The target is an arthropod mitochondrial glutaredoxin-related protein 5, with this sequence: MALKSGLSMAYKSLMRPSVVSQTRLYCRPLSAVATDEMKSKIDKLVANKKVVIFMKGDPQQPRCGFSNAVVQVLRMHGVDYDAHDVLSSEELRKGIKEYTSWPTIPQVFMNGEFVGGCDILLEKHQNGELIDELQKIGIKSALLESELSKDSTDK

Our starting point is a minibinder of 69 residues: SERMYRRLERLLRRLFGEGVGEEDVDFEYNYFFDEEDEEYLESLSEEEEDEWEGQLRRYFIFMYNLANQ

Backbone model:
């Protein structure tokens, strides 16, 4: 039950050298860096596979606990997916938040449509809805047999 | 935010016991929230903070169950 595993690099490599204190981050014209090009790029990214996520880090080395949870859920279901690391591109990080109007990472797409973030995916996983939603897009969850056994044990 | 930090601290001790030290809490907090998240976290109402605490609780229960299956 130790909490210290897997987090050594997550404590920030170091203090950031400076924070540019500019007051334009809240203005829509300035935050509209999600240009037509960026929106078109994201359109293509989310259409490239049946399941696509935007996360902090990559599936082999998630940089955020919420991103890690999404990776673990998708692994448990055996889902083939694309993952895009928003920490590698500030432009992408801002663009995907504007694209979905969702303020946090990770973000999960199914069949090109935004489903939600970590909490929504965990909820769907825990209540069995994720199996059904994957089936609707042609993905058979690896957990389907386990779910059937569970249903047959008790009423 | 300082309120989210304290909420995480209490949550971790409730779930994992009094052996949870300040360094463990710092480590987990920075694993969930980076500095870009802090402006967003500081804007949250108390009700929204309650919702985030619930999300963190569900995360830790999920990871604990995954590790012990």
């Amino acid at each position: 039950m130790a909490l210290k595993s897997g987090l050594s690099m997550a404590y920030k490599s170091l203090m950031r050298p400076s924070v540019v204190s500019q007051t334009r981050l809240y203005c829509r014209p300035l935050s509209a860096v999600a240009t037509d090009e960026m929106k078109s790029k994201i359109d293509k990214l989310v259409a490239n596979k049946k399941v696509v996520i935007f996360m902090k880090g990559d599936p082999q080395q998630p940089r955020c606990g919420f991103s890690n949870a999404v990776v673990q859920v998708l692994r448990m279901h055996g889902v083939d997916y694309d993952a895009h690391d928003v920490l590698s591109s500030e432009e992408l990080r801002k663009g995907i938040k504007e694209y979905t109007s969702w303020p946090t990472i990770p973000q999960v797409f199914m069949n090109g449509e935004f489903v939600g973030g970590c909490d929504i995916l965990l909820e769907k996983h825990q209540n069995g809805e994720l199996i059904d939603e994957l089936q609707k897009i042609g993905i058979k969850s690896a957990l389907l047999e386990s779910e059937l056994s569970k249903d047959s044990t008790d009423k | 935010s300082e309120r989210m930090y304290r909420r995480l601290e209490r949550l971790l001790r409730r779930l994992f016991g009094e052996g949870v030290g300040e360094e463990d809490v710092d480590f987990e907090y920075n694993y969930f929230f980076d500095e870009e998240d802090e402006e967003y976290l500081e804007s949250l109402s108390e009700e929204e903070e309650d919702e985030w605490e619930g999300q963190l609780r569900r995360y830790f229960i999920f990871m604990y169950n995954l590790a012990n299956q």

The site lies mostly on the target's helices. G65 and F66 offer backbone and an aromatic ring, with the positively charged K56 and R93 to one side. Elsewhere, A69, Q72, V73, M76, L122 and H125 form a largely nonpolar patch, while C118 and D119 share a helix with L122. The binder meets this surface with its second, third and fourth helices and a short loop.

Every structure and outcome we discuss comes from computation, with no affinity measured. Each design is made from the best one so far, which we call the baseline, and is compared with it.

We begin with E39V, and predicted binding is essentially unchanged. The glutamate, in the binder's third helix, has no steady contact with the target, and neither does the valine. Although the pose shifts, this charge appears to matter little. We keep the starting design as the baseline.

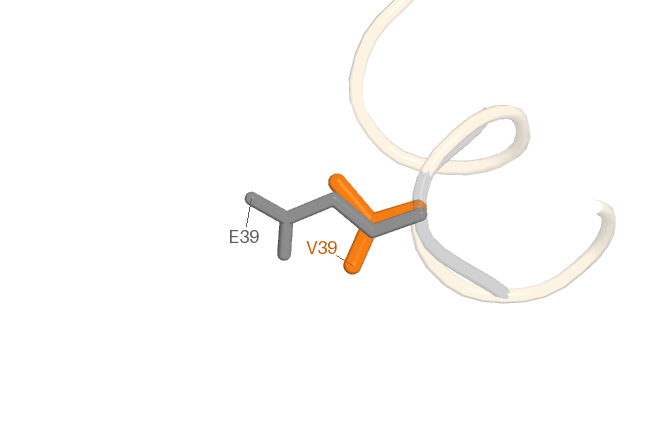
E39V has no target residue near enough to draw; in the close-ups, the old side chain is gray, the new one orange and target residues blue. Each close-up shows one of several predicted models, with close polar atoms joined by dashes; some don't hold up in repeat predictions, and the text doesn't count them.

Next comes F33S/D37Q, which is expected to reduce affinity sharply. In the baseline, the binder's loop residue F33 rests against target F66, and D37 in the third helix forms salt bridges with target K56 and R93. The pair removes a ring and a negative charge, and the binder can no longer be placed reliably. This design cannot tell us which loss matters more, and we keep neither replacement.

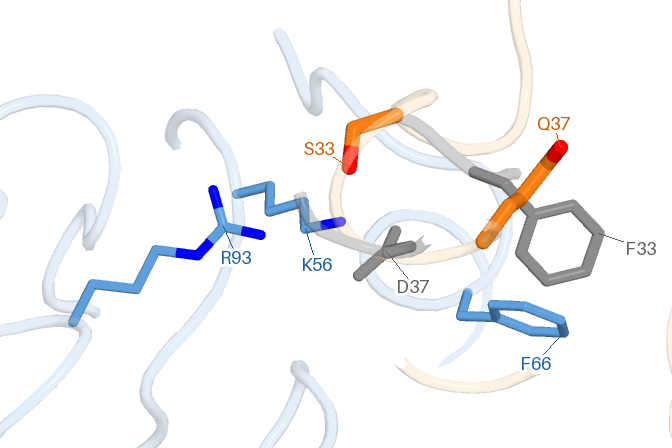
F33S/D37Q is laid onto the baseline pose, with target K56, F66 and R93.

With F62Y, in the fourth helix, predicted binding is reduced. The phenylalanine touches target Q72, V73, M76, L122 and H125. In a shifted pose, tyrosine keeps V73, L122 and H125 but loses Q72 and M76. The only chemical difference is a hydroxyl, so its added length or polarity may fit this patch poorly. F62 stays.

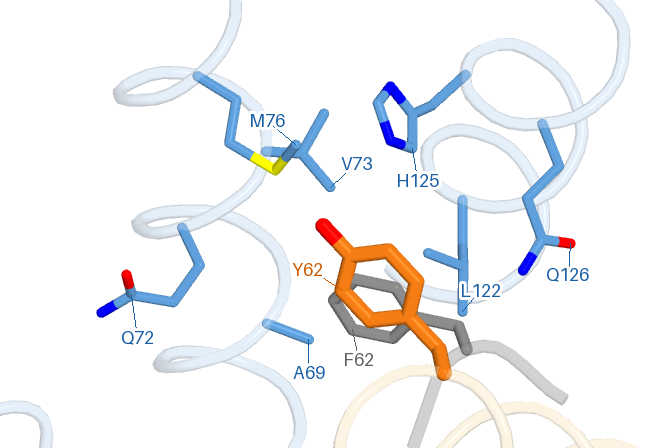
F62Y is shown among target A69, Q72, V73, M76, L122, H125 and Q126.

Now take D37Q alone: it is predicted to be very harmful. Glutamine is polar but neutral, and it lies against target F66 instead of pairing with K56 and R93. As the binder moves, its E36 picks up a salt bridge with target K56, while its W52 loses target F66 and T104. The charge at position 37 probably helps hold the whole arrangement in place, and we retain the aspartate.

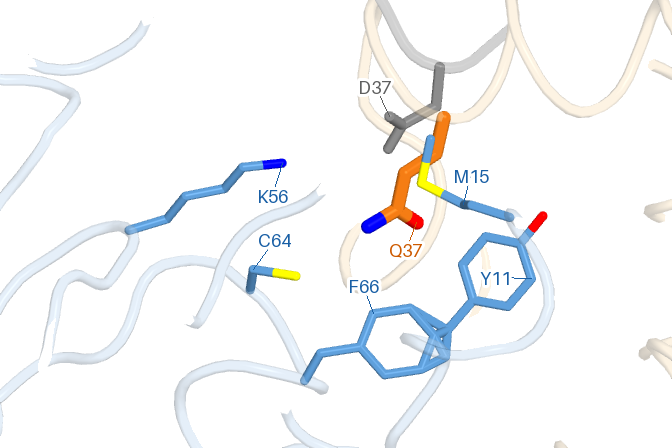
D37Q appears with target Y11, M15, K56, C64 and F66.

Y31N/F62M changes the second and fourth helices together, and is expected to reduce affinity. The binder's Y31 lies along target R63, C64 and G65 and makes a backbone hydrogen bond with G65. Asparagine preserves that bond and adds another to G65, but gives up the packing. Methionine at position 62 reaches only target L122 in the shifted pose. Either missing ring could account for the result, and the baseline stands.

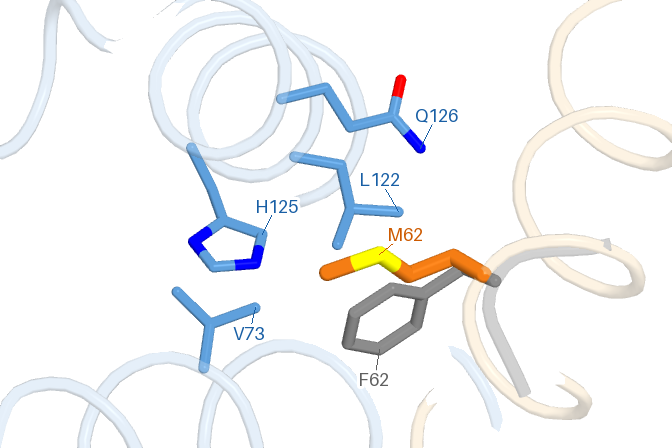
The F62M replacement is drawn with target V73, L122, H125 and Q126.

In the binder's loop, D34L is predicted to be harmful. Like D37, this aspartate forms salt bridges with target K56 and R93. Leucine exchanges them for a nonpolar contact with target L87. The pose changes, with binder Y31 gaining a hydrogen bond to target N68 and binder Y40 leaving target P103. The new contacts apparently do not make up for the lost charge pairing, so D34 remains.

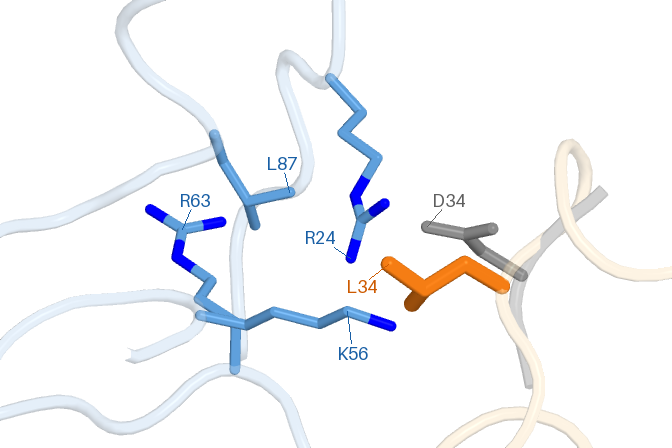
D34L is seen with target R24, K56, R63 and L87.

What about N30I, in the second helix? Predicted binding is reduced. The asparagine has no steady partner on the target, but with isoleucine the binder shifts, and the backbone hydrogen bond to target G65 passes from binder position 31 to 30. Binder Y59 also gains contact with target F66. A residue outside the interface may therefore matter through how it aligns its neighbours. We leave N30 in place.

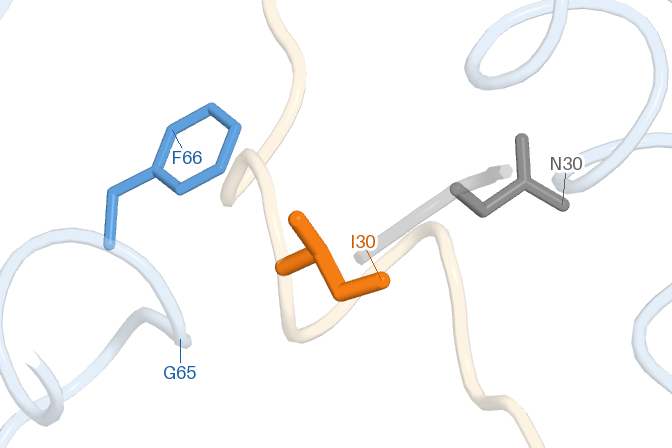
N30I is shown beside target G65 and F66.

E28Y, in the same helix, is expected to enhance affinity. Neither the glutamate nor the tyrosine touches the target consistently. Exchanging a negative charge for an aromatic ring comes with a shift in pose, but the contacts do not explain the gain. We carry E28Y forward in a new baseline.

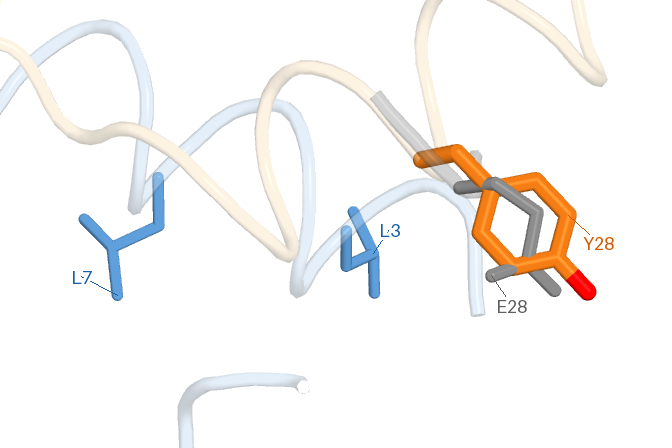
E28Y appears with target L3 and L7.

On that background, Y31V/F32T greatly reduces predicted binding. Valine keeps the backbone hydrogen bond to target G65 but loses the tyrosine's packing along R63, C64 and G65. Threonine touches target F66, where phenylalanine covers G65 as well. In the altered pose, binder W52 leaves target F66 and T104, and binder L66 leaves target M76, although new contacts form, including a salt bridge from binder E36 to target K97. Both new side chains are small and beta-branched, which could cost surface coverage and helix stability. We cannot divide the effect between them, and we take neither.

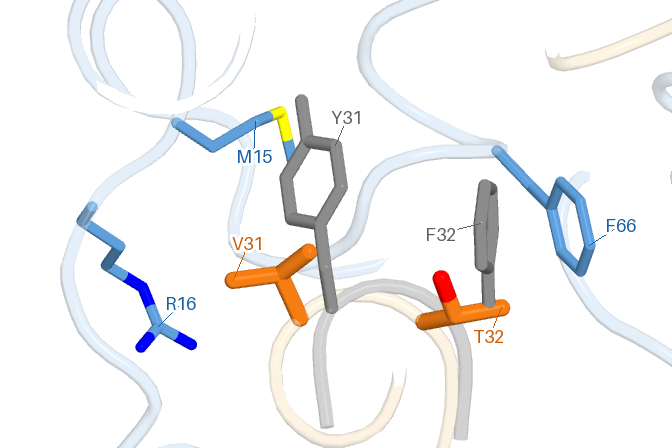
Y31V/F32T is drawn with target M15, R16 and F66.

Back in the loop, D34Q is predicted to be very harmful. The aspartate pairs with target K56 and R93, whereas the glutamine design yields no dependable pose to inspect. Since both a nonpolar and a neutral polar side chain fall short here, the short, negatively charged side chain is probably what counts. The baseline is unchanged.

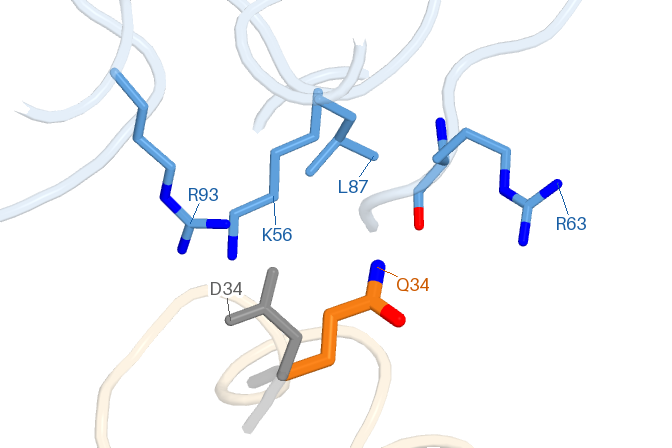
D34Q is laid onto the baseline pose, near target K56, R63, L87 and R93.

Turning to the fourth helix, Q55R is expected to reduce affinity. Glutamine rests against target D119, and arginine keeps that contact while adding a salt bridge. The pose shifts, and binder F62 recovers a contact with target H125 that the current baseline lacks. These gains do not explain the outcome. One possibility is that taking a long, charged side chain out of water costs more than the bridge returns. We set the arginine aside.

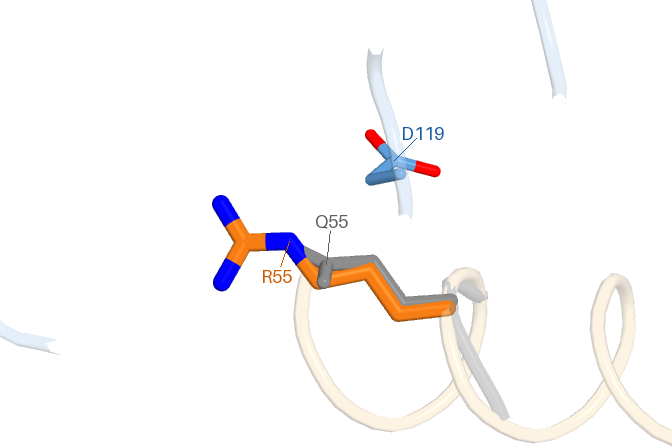
Q55R is shown next to target D119.

For D34Y/R58Y, predicted binding is sharply reduced. In the baseline, binder D34 pairs with target K56 and R93, and binder R58, on the fourth helix, pairs with target D119. Both charges give way to bulky neutral rings, and no trustworthy pose emerges. The result agrees with the other replacements of D34, but says little about R58Y alone. Neither goes forward.

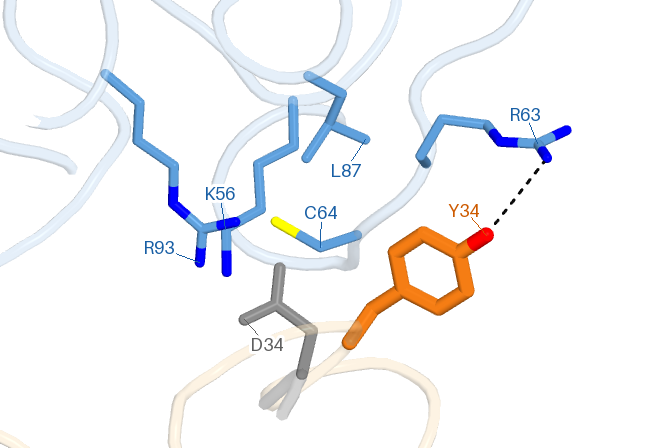
The D34Y replacement appears with target K56, R63, C64, L87 and R93.

D24E/L56M is predicted to be helpful. Position 24, in the second helix, has no steady target contact with either acid. In the fourth helix, leucine sits against target F66, which methionine only grazes. Elsewhere, binder Y31 gains a hydrogen bond to target N68, and binder F62 gains contact with target H125. Those additions may underlie the improvement, but we cannot credit either replacement separately. Both join E28Y in the baseline.

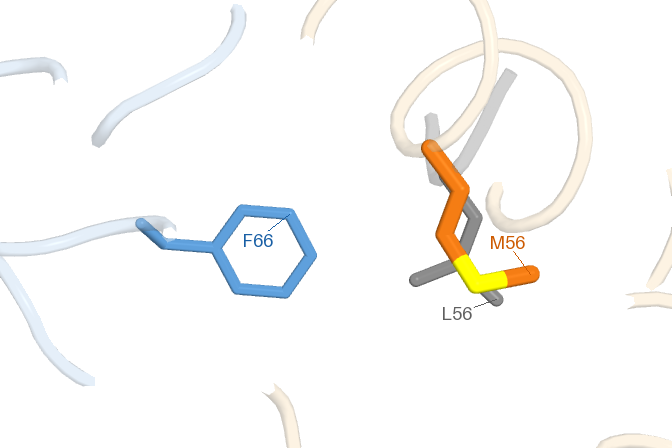
The L56M replacement is seen beside target F66.

We return to position 55 with Q55L, and predicted binding is improved. In this baseline, glutamine touches target F66 and D119. Leucine keeps both contacts and reaches C118 too. A nonpolar side chain plausibly suits the space between an aromatic ring and a cysteine, which would also fit the result with arginine, despite the nearby acid. Q55L enters the baseline.

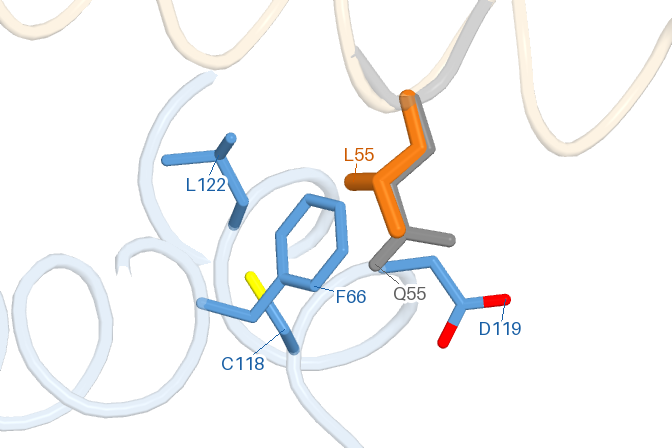
Q55L is drawn with target F66, C118, D119 and L122.

The pair G21T/L55Q is expected to reduce affinity. Position 21, in a binder loop, has no lasting target contact before or after. Restoring glutamine at 55 gives up target C118, while binder Y31 loses its hydrogen bond to target N68 and binder L66 loses target M76. The preceding design points toward L55Q as the cause, though this pair alone cannot exclude G21T. We keep the baseline.

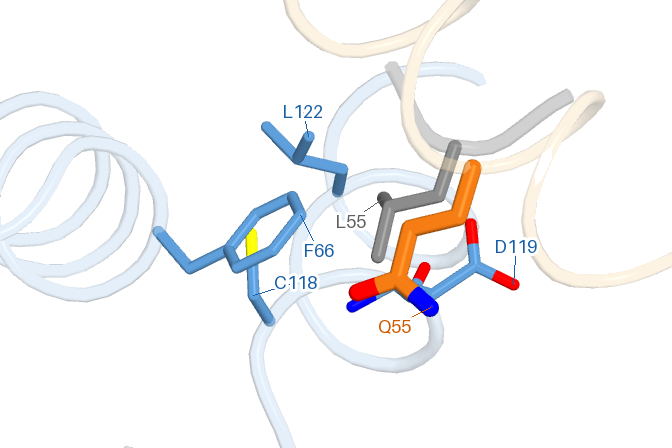
The L55Q replacement is shown with target F66, C118, D119 and L122.

Now consider F62W, which is predicted to be very harmful. Phenylalanine here spans target A69, Q72, V73, M76, L122 and H125. Tryptophan, though larger, loses M76 and H125, and binder L66 loses target Q72. Taken with the tyrosine result, this suggests a patch that matches the size and shape of a plain phenyl ring. F62 is retained.

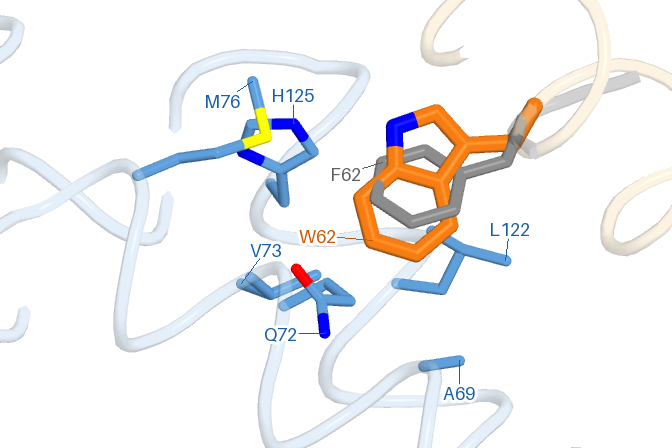
F62W appears among target A69, Q72, V73, M76, L122 and H125.

With F32L, in the second helix, predicted binding is about the same. Leucine covers target G65 and F66 just as phenylalanine does. Around it, binder Y59 gains contact with target F66 as binder M56 loses it, and binder L66 leaves target M76. Nonpolar bulk seems sufficient at position 32, even without a ring. With no clear gain, the baseline keeps F32.

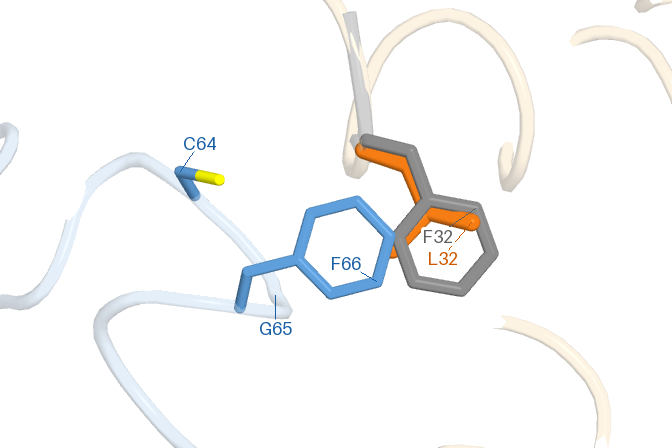
F32L is seen with target C64, G65 and F66.

One residue along, F33I is expected to reduce affinity greatly. From the binder's loop, phenylalanine reaches target F66, while isoleucine finds no steady contact at all. Both are nonpolar, so the reach or flat face of the ring is the likely difference. We stay with F33.

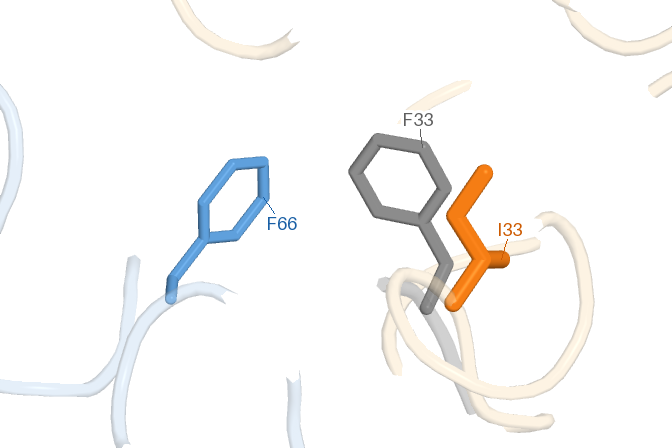
F33I is drawn beside target F66.

G21T on its own is predicted to be harmless, with no clear benefit. Neither glycine nor threonine engages the target from this loop position. That supports L55Q as the source of the loss when the two come together. The baseline keeps its glycine.

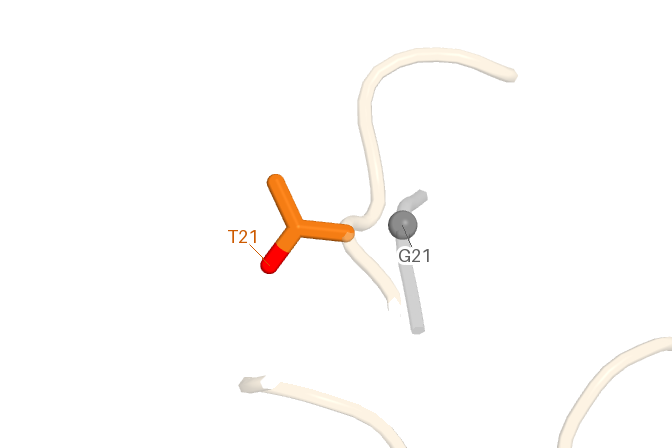
G21T is shown with no target residue close enough to draw.

The best design overall therefore carries D24E/E28Y/Q55L/L56M. Its predicted binding is greatly improved over the start, and its interface is modelled with confidence. Here is its sequence: SERMYRRLERLLRRLFGEGVGEEEVDFYYNYFFDEEDEEYLESLSEEEEDEWEGLMRRYFIFMYNLANQ

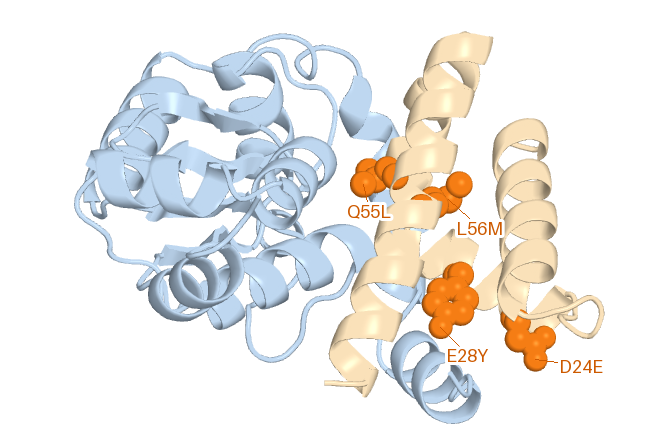
The whole final complex shows the target in pale blue and the binder in pale orange, with side chains that differ from the start as orange spheres.

So what does this target want from a binder? The predictions favor aspartates at binder positions 34 and 37, facing target K56 and R93. Around target F66 they favor nonpolar side chains: phenylalanine at 33, phenylalanine or leucine at 32, and leucine at 55, which also reaches target C118. At 62 they favor phenylalanine, spread across the patch around target V73, M76 and L122.

Binder Y31 lies along target R63 to G65 and looks worth keeping, although it is only replaced in pairs. Binder E36, Y40, W52, Y59 and L66 also contact the target, but their alternatives are untested. The predictions further favor Y28, for reasons the contacts leave open, and E24 with M56 as a pair.

They argue against removing either charge at 34 or 37, putting tyrosine or tryptophan at 62, placing isoleucine at 30 or 33, or using arginine or glutamine at 55. For predicted affinity, the preference is for acids opposite the target's two basic residues, and closely fitted nonpolar side chains across the surface beside them.